# A minibinder against an AraC effector-binding domain

The starting design is a 69-residue helical minibinder against an AraC effector-binding domain-containing protein from Actinomycetes. All structures and binding effects here are computed estimates, which only experiments could confirm.

Target: MGEPQVVERAAQPYAAIGRSVTMAQLGEVLPPLNARVADWLDEHGGRISGPPFWRYRVIDMERELRVDVGFPTETVLDGDDEVSTGELPAGRYVDVVHHGHPDTLVGATADLLAWAEAQGLVFDRHDGPDGDVWESRLEFYLTDPDDEPDLGAWDTELAFKLA

Starting design: MLNMTKEERKEFLFEQYERLLKIYEEYKNTDDRKKRWELYLGIYQTIRIIYGFVPHDEVKEWLKELREQ

Predicted complex (target, then binder):
Amino acid sequence: MGEPQVVERAAQPYAAIGRSVTMAQLGEVLPPLNARVADWLDEHGGRISGPPFWRYRVIDMERELRVDVGFPTETVLDGDDEVSTGELPAGRYVDVVHHGHPDTLVGATADLLAWAEAQGLVFDRHDGPDGDVWESRLEFYLTDPDDEPDLGAWDTELAFKLA
Amino acid sequence: MLNMTKEERKEFLFEQYERLLKIYEEYKNTDDRKKRWELYLGIYQTIRIIYGFVPHDEVKEWLKELREQ
């Protein structure tokens, strides 16, 4: 079990598809879009350089969330109308690798937020008209399901950018 | 969603759990690596959503109730 840390992260090239969804739609609507980005990269000669990620851009739990889903890439590619490209922001992040079943992930996220508050750290976020706006609030799904069928052994990296 | 009544939470759980069972069956039966990753993320997020809105003891109680039908 990892303890939260403040780490410096370099800018990370990526490709992603963004959508606005309700909380109830997350598990249905977004995972096929990760798969679509992987196919798009194959079609456009891009190379995936790390695990799939979800990036929470705007959070309103009672209405909808704006979420980008995709993959880190080795280089910045040219995007199109379907797939956006760019770099995940460099900077300081509160980072933790959670080892455990997905039913404990909500608790792990709450623990990260509480830890940062206790440290006096300030996240790169603000209140906007459509919800809680985050510069870079990342979840990386580290476990390859072909290698680890036990959900209790799945690893999730939470990386939330500081101001 | 954070202001759901007990009855709304129960309905939400049953809807999400029905969905979870369907995607888990497909996940177990697929040979396609890209489809496996898609279903894996679907399982991941569906479980996370359930426990984000429905207290642990309600999930346990209501899934036990469902199995007894």
């Amino acid at each position: 079990m990892g303890e939260p840390q403040v780490v410096e992260r370099a800018a990370q090239p990526y490709a992603a598809i963004g959508r606005s969804v309700t909380m109830a739609q997350l598990g249905e609507v977004l995972p096929p879009l990760n798969a679509r980005v992987a196919d798009w990269l194959d079609e456009h000669g891009g190379r995936i350089s790390g695990p799939p990620f979800w990036r929470y851009r705007v959070i309103d739990m009672e209405r909808e969330l704006r979420v980008d889903v995709g993959f880190p890439t080795e280089t910045v590619l040219d995007g199109d109308d379907e797939v956006s490209t760019g770099e995940l922001p460099a900077g300081r992040y509160v980072d933790v690798v959670h080892h455990g079943h997905p039913d404990t992930l909500v608790g792990a996220t709450a623990d990260l937020l509480a830890w940062a508050e206790a440290q006096g750290l300030v996240f790169d976020r603000h209140d906007g008209p459509d919800g809680d706006v985050w510069e870079s609030r990342l979840e990386f799904y580290l476990t390859d399901p072909d290698d680890e069928p036990d959900l209790g052994a799945w690893d999730t990296e939470l990386a939330f950018k500081l101001a | 969603m954070l202001n759901m009544t007990k009855e709304e939470r129960k309905e939400f759980l049953f809807e999400q759990y029905e969905r979870l069972l369907k995607i888990y069956e497909e996940y177990k039966n697929t040979d396609d690596r890209k489809k496996r990753w898609e279903l894996y993320l679907g399982i991941y997020q569906t479980i996370r959503i359930i426990y984000g809105f429905v207290p642990h003891d309600e999930v346990k109680e209501w899934l036990k109730e469902l199995r007894e039908q």

Binder helix 2 makes most of the contacts. Near its start, R33, K34 and R36 form salt bridges with target aspartates. Its middle, from W37 to Q45, lies against the target's prolines and aromatic rings, and further along R48 pairs with target E139. Helix 1 reaches target A24, E28 and P145, while the N-terminal loop touches target M61 and E62.

Each variant is built on the baseline, the best design so far, and compared with it. Edits always refer to binder positions.

## The middle and end of helix 2

F12Y/L41V/Y44Q gives a large predicted loss. Q44 keeps the hydrogen bond to target T156, but no longer packs against target Y141 as the tyrosine ring does. V41 trades target N34 for W54, and Y12 loses target A24. Reduced packing is a plausible cause, though no single edit can be blamed.

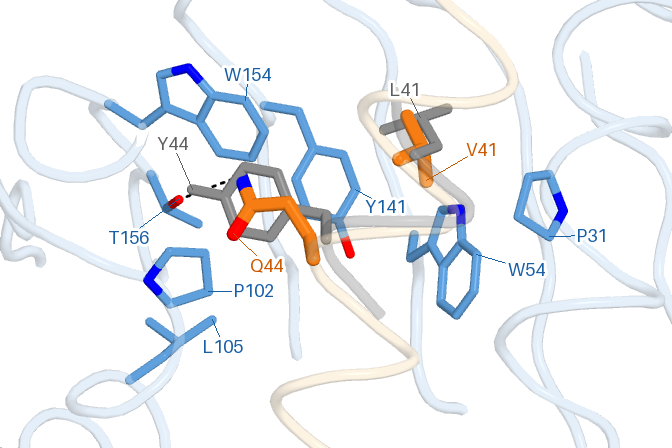
Y44Q and L41V near target P31, Y141, W154 and T156, with old side chains in gray, new ones in orange and target residues in blue. Throughout, dashed lines are the polar contacts of just the one model drawn; the text follows the consensus of the predictions, so the two can differ.

L41F/Y44R/I47Q also scores far below the baseline. The model cannot place this binder reliably, so its contacts are unknown. The replaced residues pack against target P31, P102 and Y141, a surface that may suit neither added bulk nor long polar side chains.

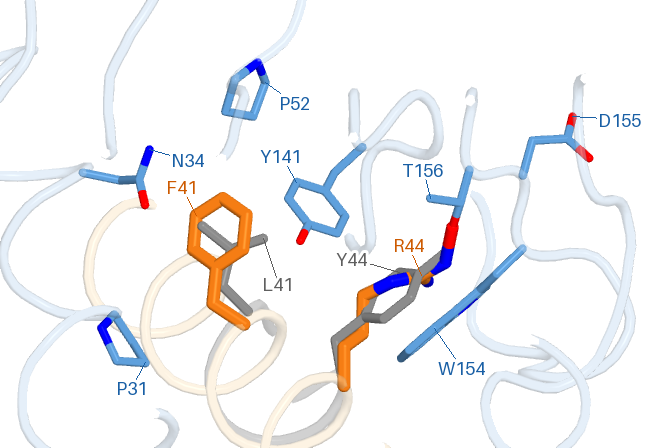
Y44R and L41F near target P31, N34, Y141 and W154.

L2M/R48K/H56R is predicted to boost binding and becomes the baseline. K48 preserves arginine's hydrogen bond to target Y56 and salt bridge to target E139, while M2 loses steady contact with target M61. On helix 3, where histidine makes no lasting contact, R56 binds both the carboxylate and the backbone of target D103. That new charge pair is the likeliest source of the gain.

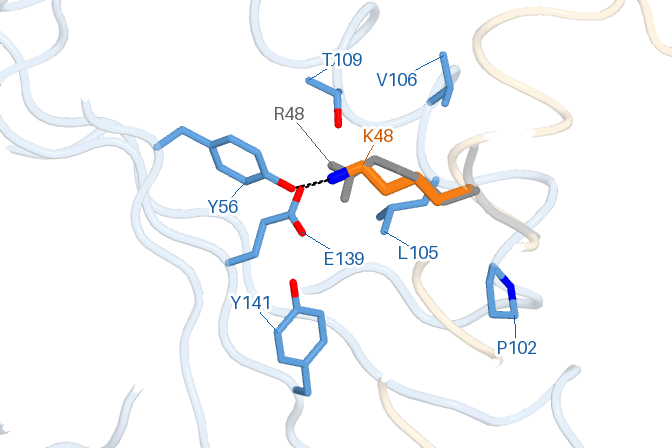
R48K among target Y56, L105 and E139.

## Helix 1 and the facing side of helix 2

With E18K/K22R/E38S, the result is a predicted loss. K18 stays clear of the target, and R22 adds a salt bridge to target E28. However, glutamate 38 lies along target P31 and P32, and the shorter serine reaches only P31. Binder Y27 also slips off target P145.

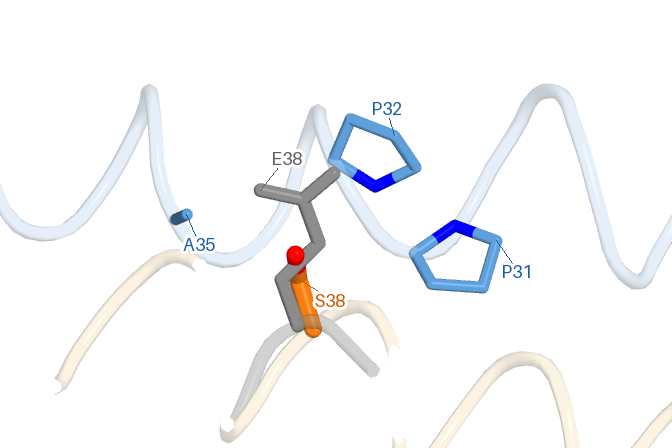
E38S beside target P31, P32 and A35.

Q16N/W37Y/I43L is predicted to be harmful. W37 spans target P52, D144 and P145, whereas the smaller tyrosine ring keeps only P52. N16 drops glutamine's hydrogen bond to the backbone of target A24, and L43 loses an already faint contact. Side-chain reach appears to matter at 16 and 37.

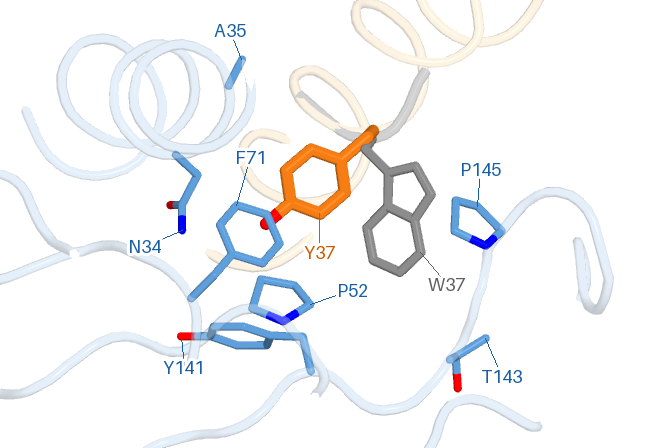
W37Y near target P52, Y141 and P145.

Q16N/R19L/F53K scores far below the baseline. Asparagine again misses the bond to target A24. L19 still rests on target E28 but cannot form arginine's salt bridge, which binder K22 now supplies. K53 gives up target M61 and sets a charge beside the nonpolar target M23, which may be costly.

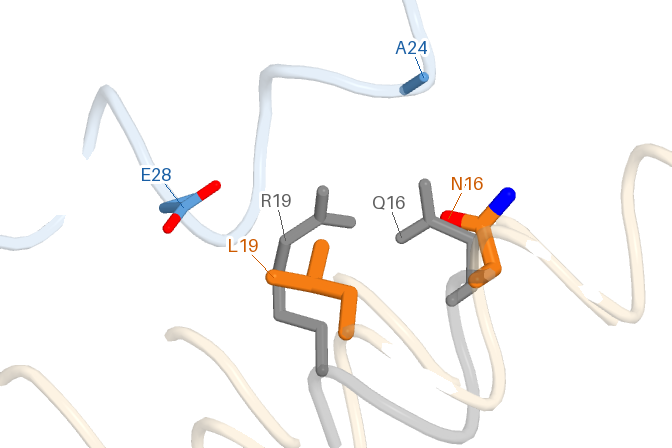
R19L and Q16N beside target A24 and E28.

## Charges and rings along helix 2

K48E/Y51A/F53W is predicted to diminish binding sharply. E48 puts a negative charge next to target E139, replacing a salt bridge with likely repulsion, and loses the hydrogen bond to target Y56. A51 still touches target D103, but W53 holds neither target M23 nor M61. The charge reversal is the clearest chemical explanation.

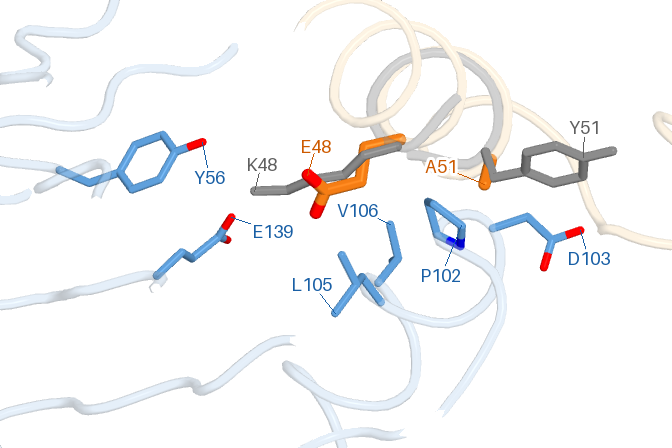
K48E and Y51A near target Y56, D103 and E139.

E38S/I49V scores below the baseline. S38 only grazes the target prolines that glutamate covers. V49 retains target M23 and L26 with one carbon fewer, so both edits probably thin the packing.

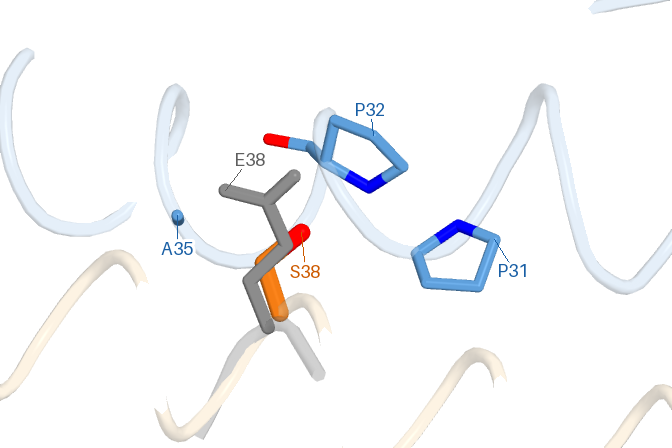
E38S next to target P31, P32 and A35.

F12M/R33P brings a predicted loss. Proline cannot replace the salt bridges from R33 to target D144 and D146, and M12 leaves target A24. This acidic target loop seems to favor a positive partner.

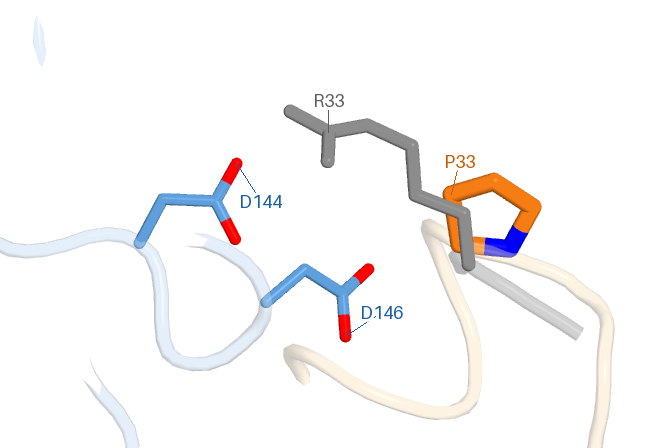
R33P opposite target D144 and D146.

Y27W/Y44H/F53V yields a predicted gain, and all three edits are carried forward. H44 keeps tyrosine's hydrogen bond to target T156 and its packing on target P102, Y141 and W154, though not L105. Unlike glutamine, it offers an aromatic ring as well as a polar group. Binder Y40 gains target Y141, but W27 and V53 touch the target less than the residues they replace, so the contacts do not fully explain the gain.

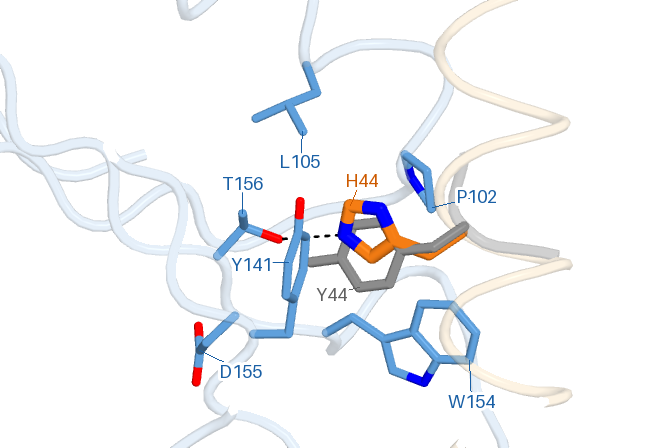
Y44H among target P102, Y141, W154 and T156.

N3D/K34N/Y51K produces a large predicted loss, and no dependable binding arrangement emerges. In the baseline, K34 pairs with target D39 and D42, Y51 rests on target D103, and the backbone of N3 bonds to target E62. Removing a positive charge at 34 and adding a negative one at 3 may both be unfavorable near these acids.

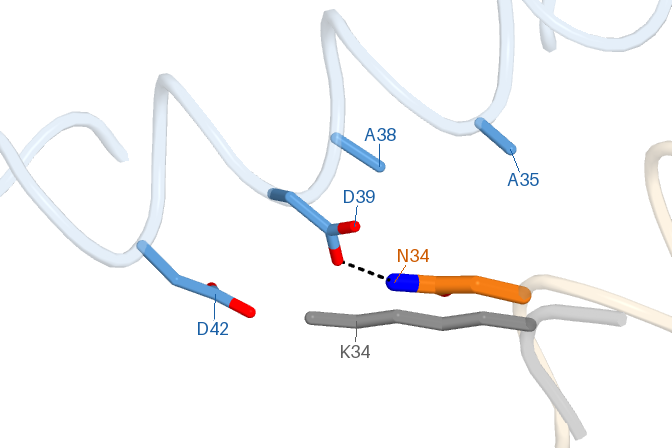
K34N near target D39 and D42.

## Around target P31, Y141 and P145

R33Y/Y40M is predicted to be harmful. Y33 packs against target P145 and D146, but the arginine's salt bridges are gone. M40 retains much of tyrosine's packing while losing target Y141 and the hydrogen bond to the backbone of target T143. Nonpolar contact apparently does not make up for these polar links.

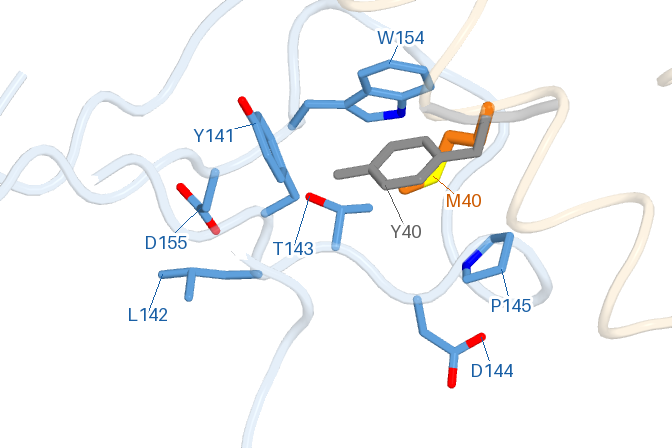
Y40M beside target Y141, T143, P145 and W154.

Y40S/L41V/T46N falls far below the baseline. Of the surface that Y40 covers, serine keeps only target W154. V41 trades target N34 for P52 and W54, and N46 adds a hydrogen bond to the backbone of target G27. The missing ring at 40 probably outweighs these additions.

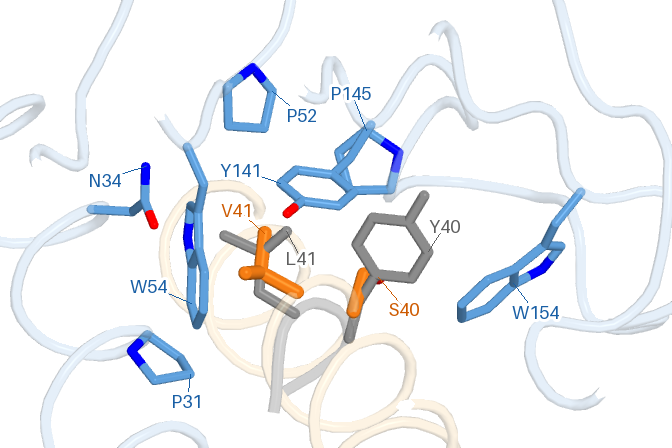
L41V and Y40S near target P31, W54, Y141 and W154.

Q16Y/K34N/L41W is predicted to diminish binding. W41 keeps leucine's partners and adds target P52 and W54, but neighboring binder Q45 loses its hydrogen bond to target E139. N34 on the binder gives up lysine's salt bridges, and Y16 packs on target A24 instead of bonding to it. Here too, added packing comes with lost polar interactions.

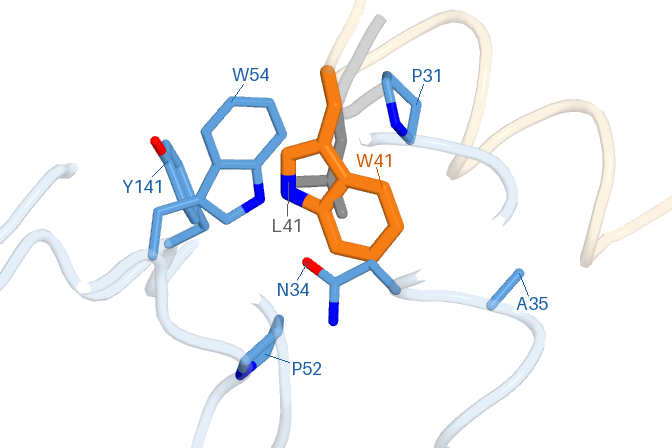
L41W among target P31, N34, P52, W54 and Y141.

For R19E/E38F/Y40F, the outcome is a predicted loss. F38 spreads over more of the target than glutamate does, reaching P52 and F71. However, E19 faces the like charge of target E28, and F40, lacking a hydroxyl, loses the bond to target T143 and shifts toward target P149 and L151. Either could mask a benefit at 38.

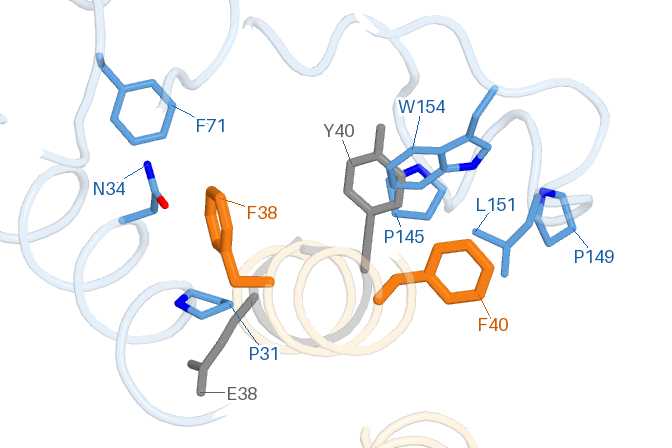
Y40F and E38F near target P31, F71, P145 and W154.

## The N-terminal loop and the edges of the site

M2L/R19L scores above the baseline and replaces it. L2 touches target M23 as well as M61, and binder M4, F12 and V53 also close in on M23, suggesting a better-packed hydrophobic cluster. L19 lies against target E28, as arginine does. Its presence here suggests that the large loss with Q16N/R19L/F53K owes more to the other edits.

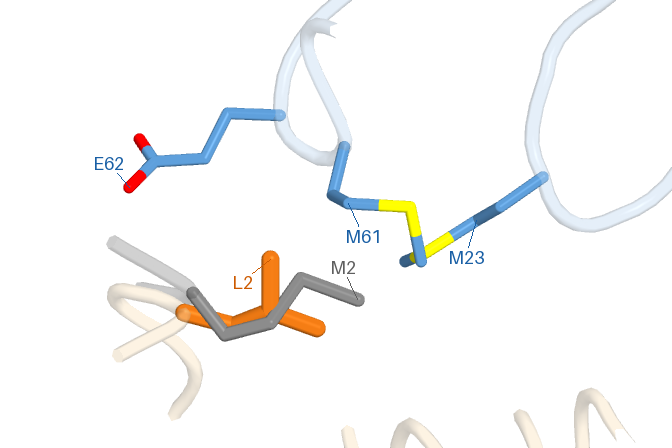
M2L beside target M23, M61 and E62.

L2M/E38S/I49V is predicted to be harmful. M2 keeps only target M61, and binder M4 and F12 also leave target M23. S38 bonds to the backbone of target P31 in place of glutamate's packing, while V49 keeps isoleucine's partners. Methionine 2 is also part of an earlier gain, and E38S/I49V scores below its baseline without this edit, so position 2 need not be the cause.

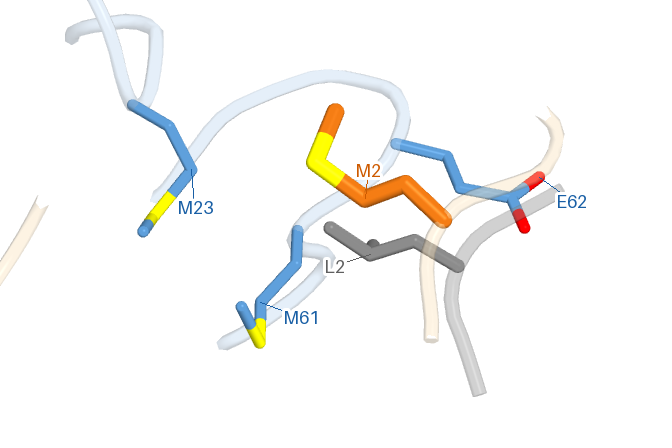
L2M near target M23, M61 and E62.

K35V/W37F/E38S gives a predicted loss. Neither residue at 35 makes steady contact. F37 retains target P52 and P145 but not D144, and S38 again swaps packing for a bond to target P31. Binder Y40 also loses its bond to target T143, so the smaller side chains may unsettle the fit along that loop.

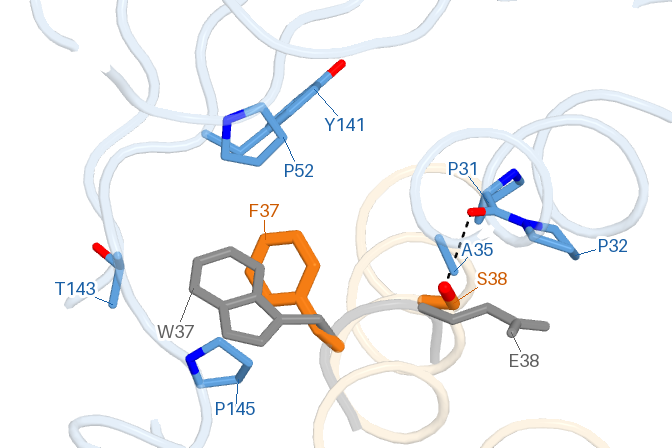
W37F and E38S near target P31, P32, P52 and P145.

## What the target wants

The best design overall is the baseline set by M2L/R19L. It differs from the start by R19L/Y27W/Y44H/R48K/F53V/H56R, scores far above it, and has a confidently predicted interface.

Final design: MLNMTKEERKEFLFEQYELLLKIYEEWKNTDDRKKRWELYLGIHQTIKIIYGVVPRDEVKEWLKELREQ

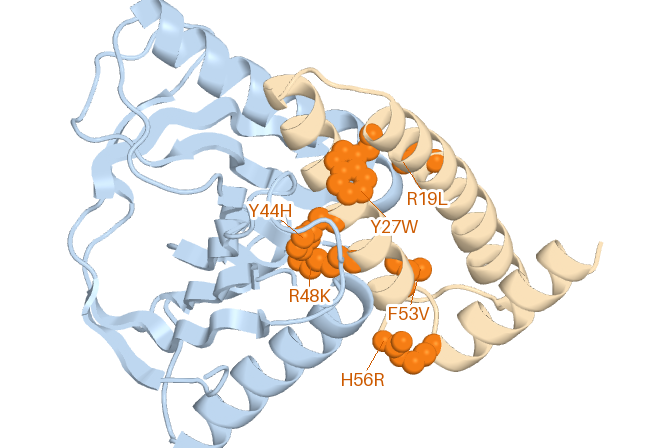
The whole final complex, with the target in pale blue, the binder in pale orange and side chains that differ from the start as orange spheres.

Because the edits come in groups, preferences at single positions are inferences. The predictions favor an interface carried by binder helix 2. It has tryptophan at 37 across target P52 and P145, tyrosine at 40 bonding to target T143, and leucine at 41 against target P31 and Y141. Position 44 suits a ring that can hydrogen bond to target T156, and Q45 bonds to target Y56, E139 and Y141.

Around this core, the predictions favor positive binder residues opposite target acids: R33 at D144 and D146, K34 at D39, K48 at E139 and R56 at D103. They also favor nonpolar side chains at binder positions 2, 4, 12, 49 and 53 around target M23, and glutamine at 16 to reach the backbone of target A24.

The changes to avoid, on these predictions, are negative charges at binder positions 19 and 48, loss of the positive charges at 33 and 34, and smaller side chains at 37, 38 and 40. Extra bulk at 38 or 41 adds contacts, but brings no predicted gain in the combinations tried.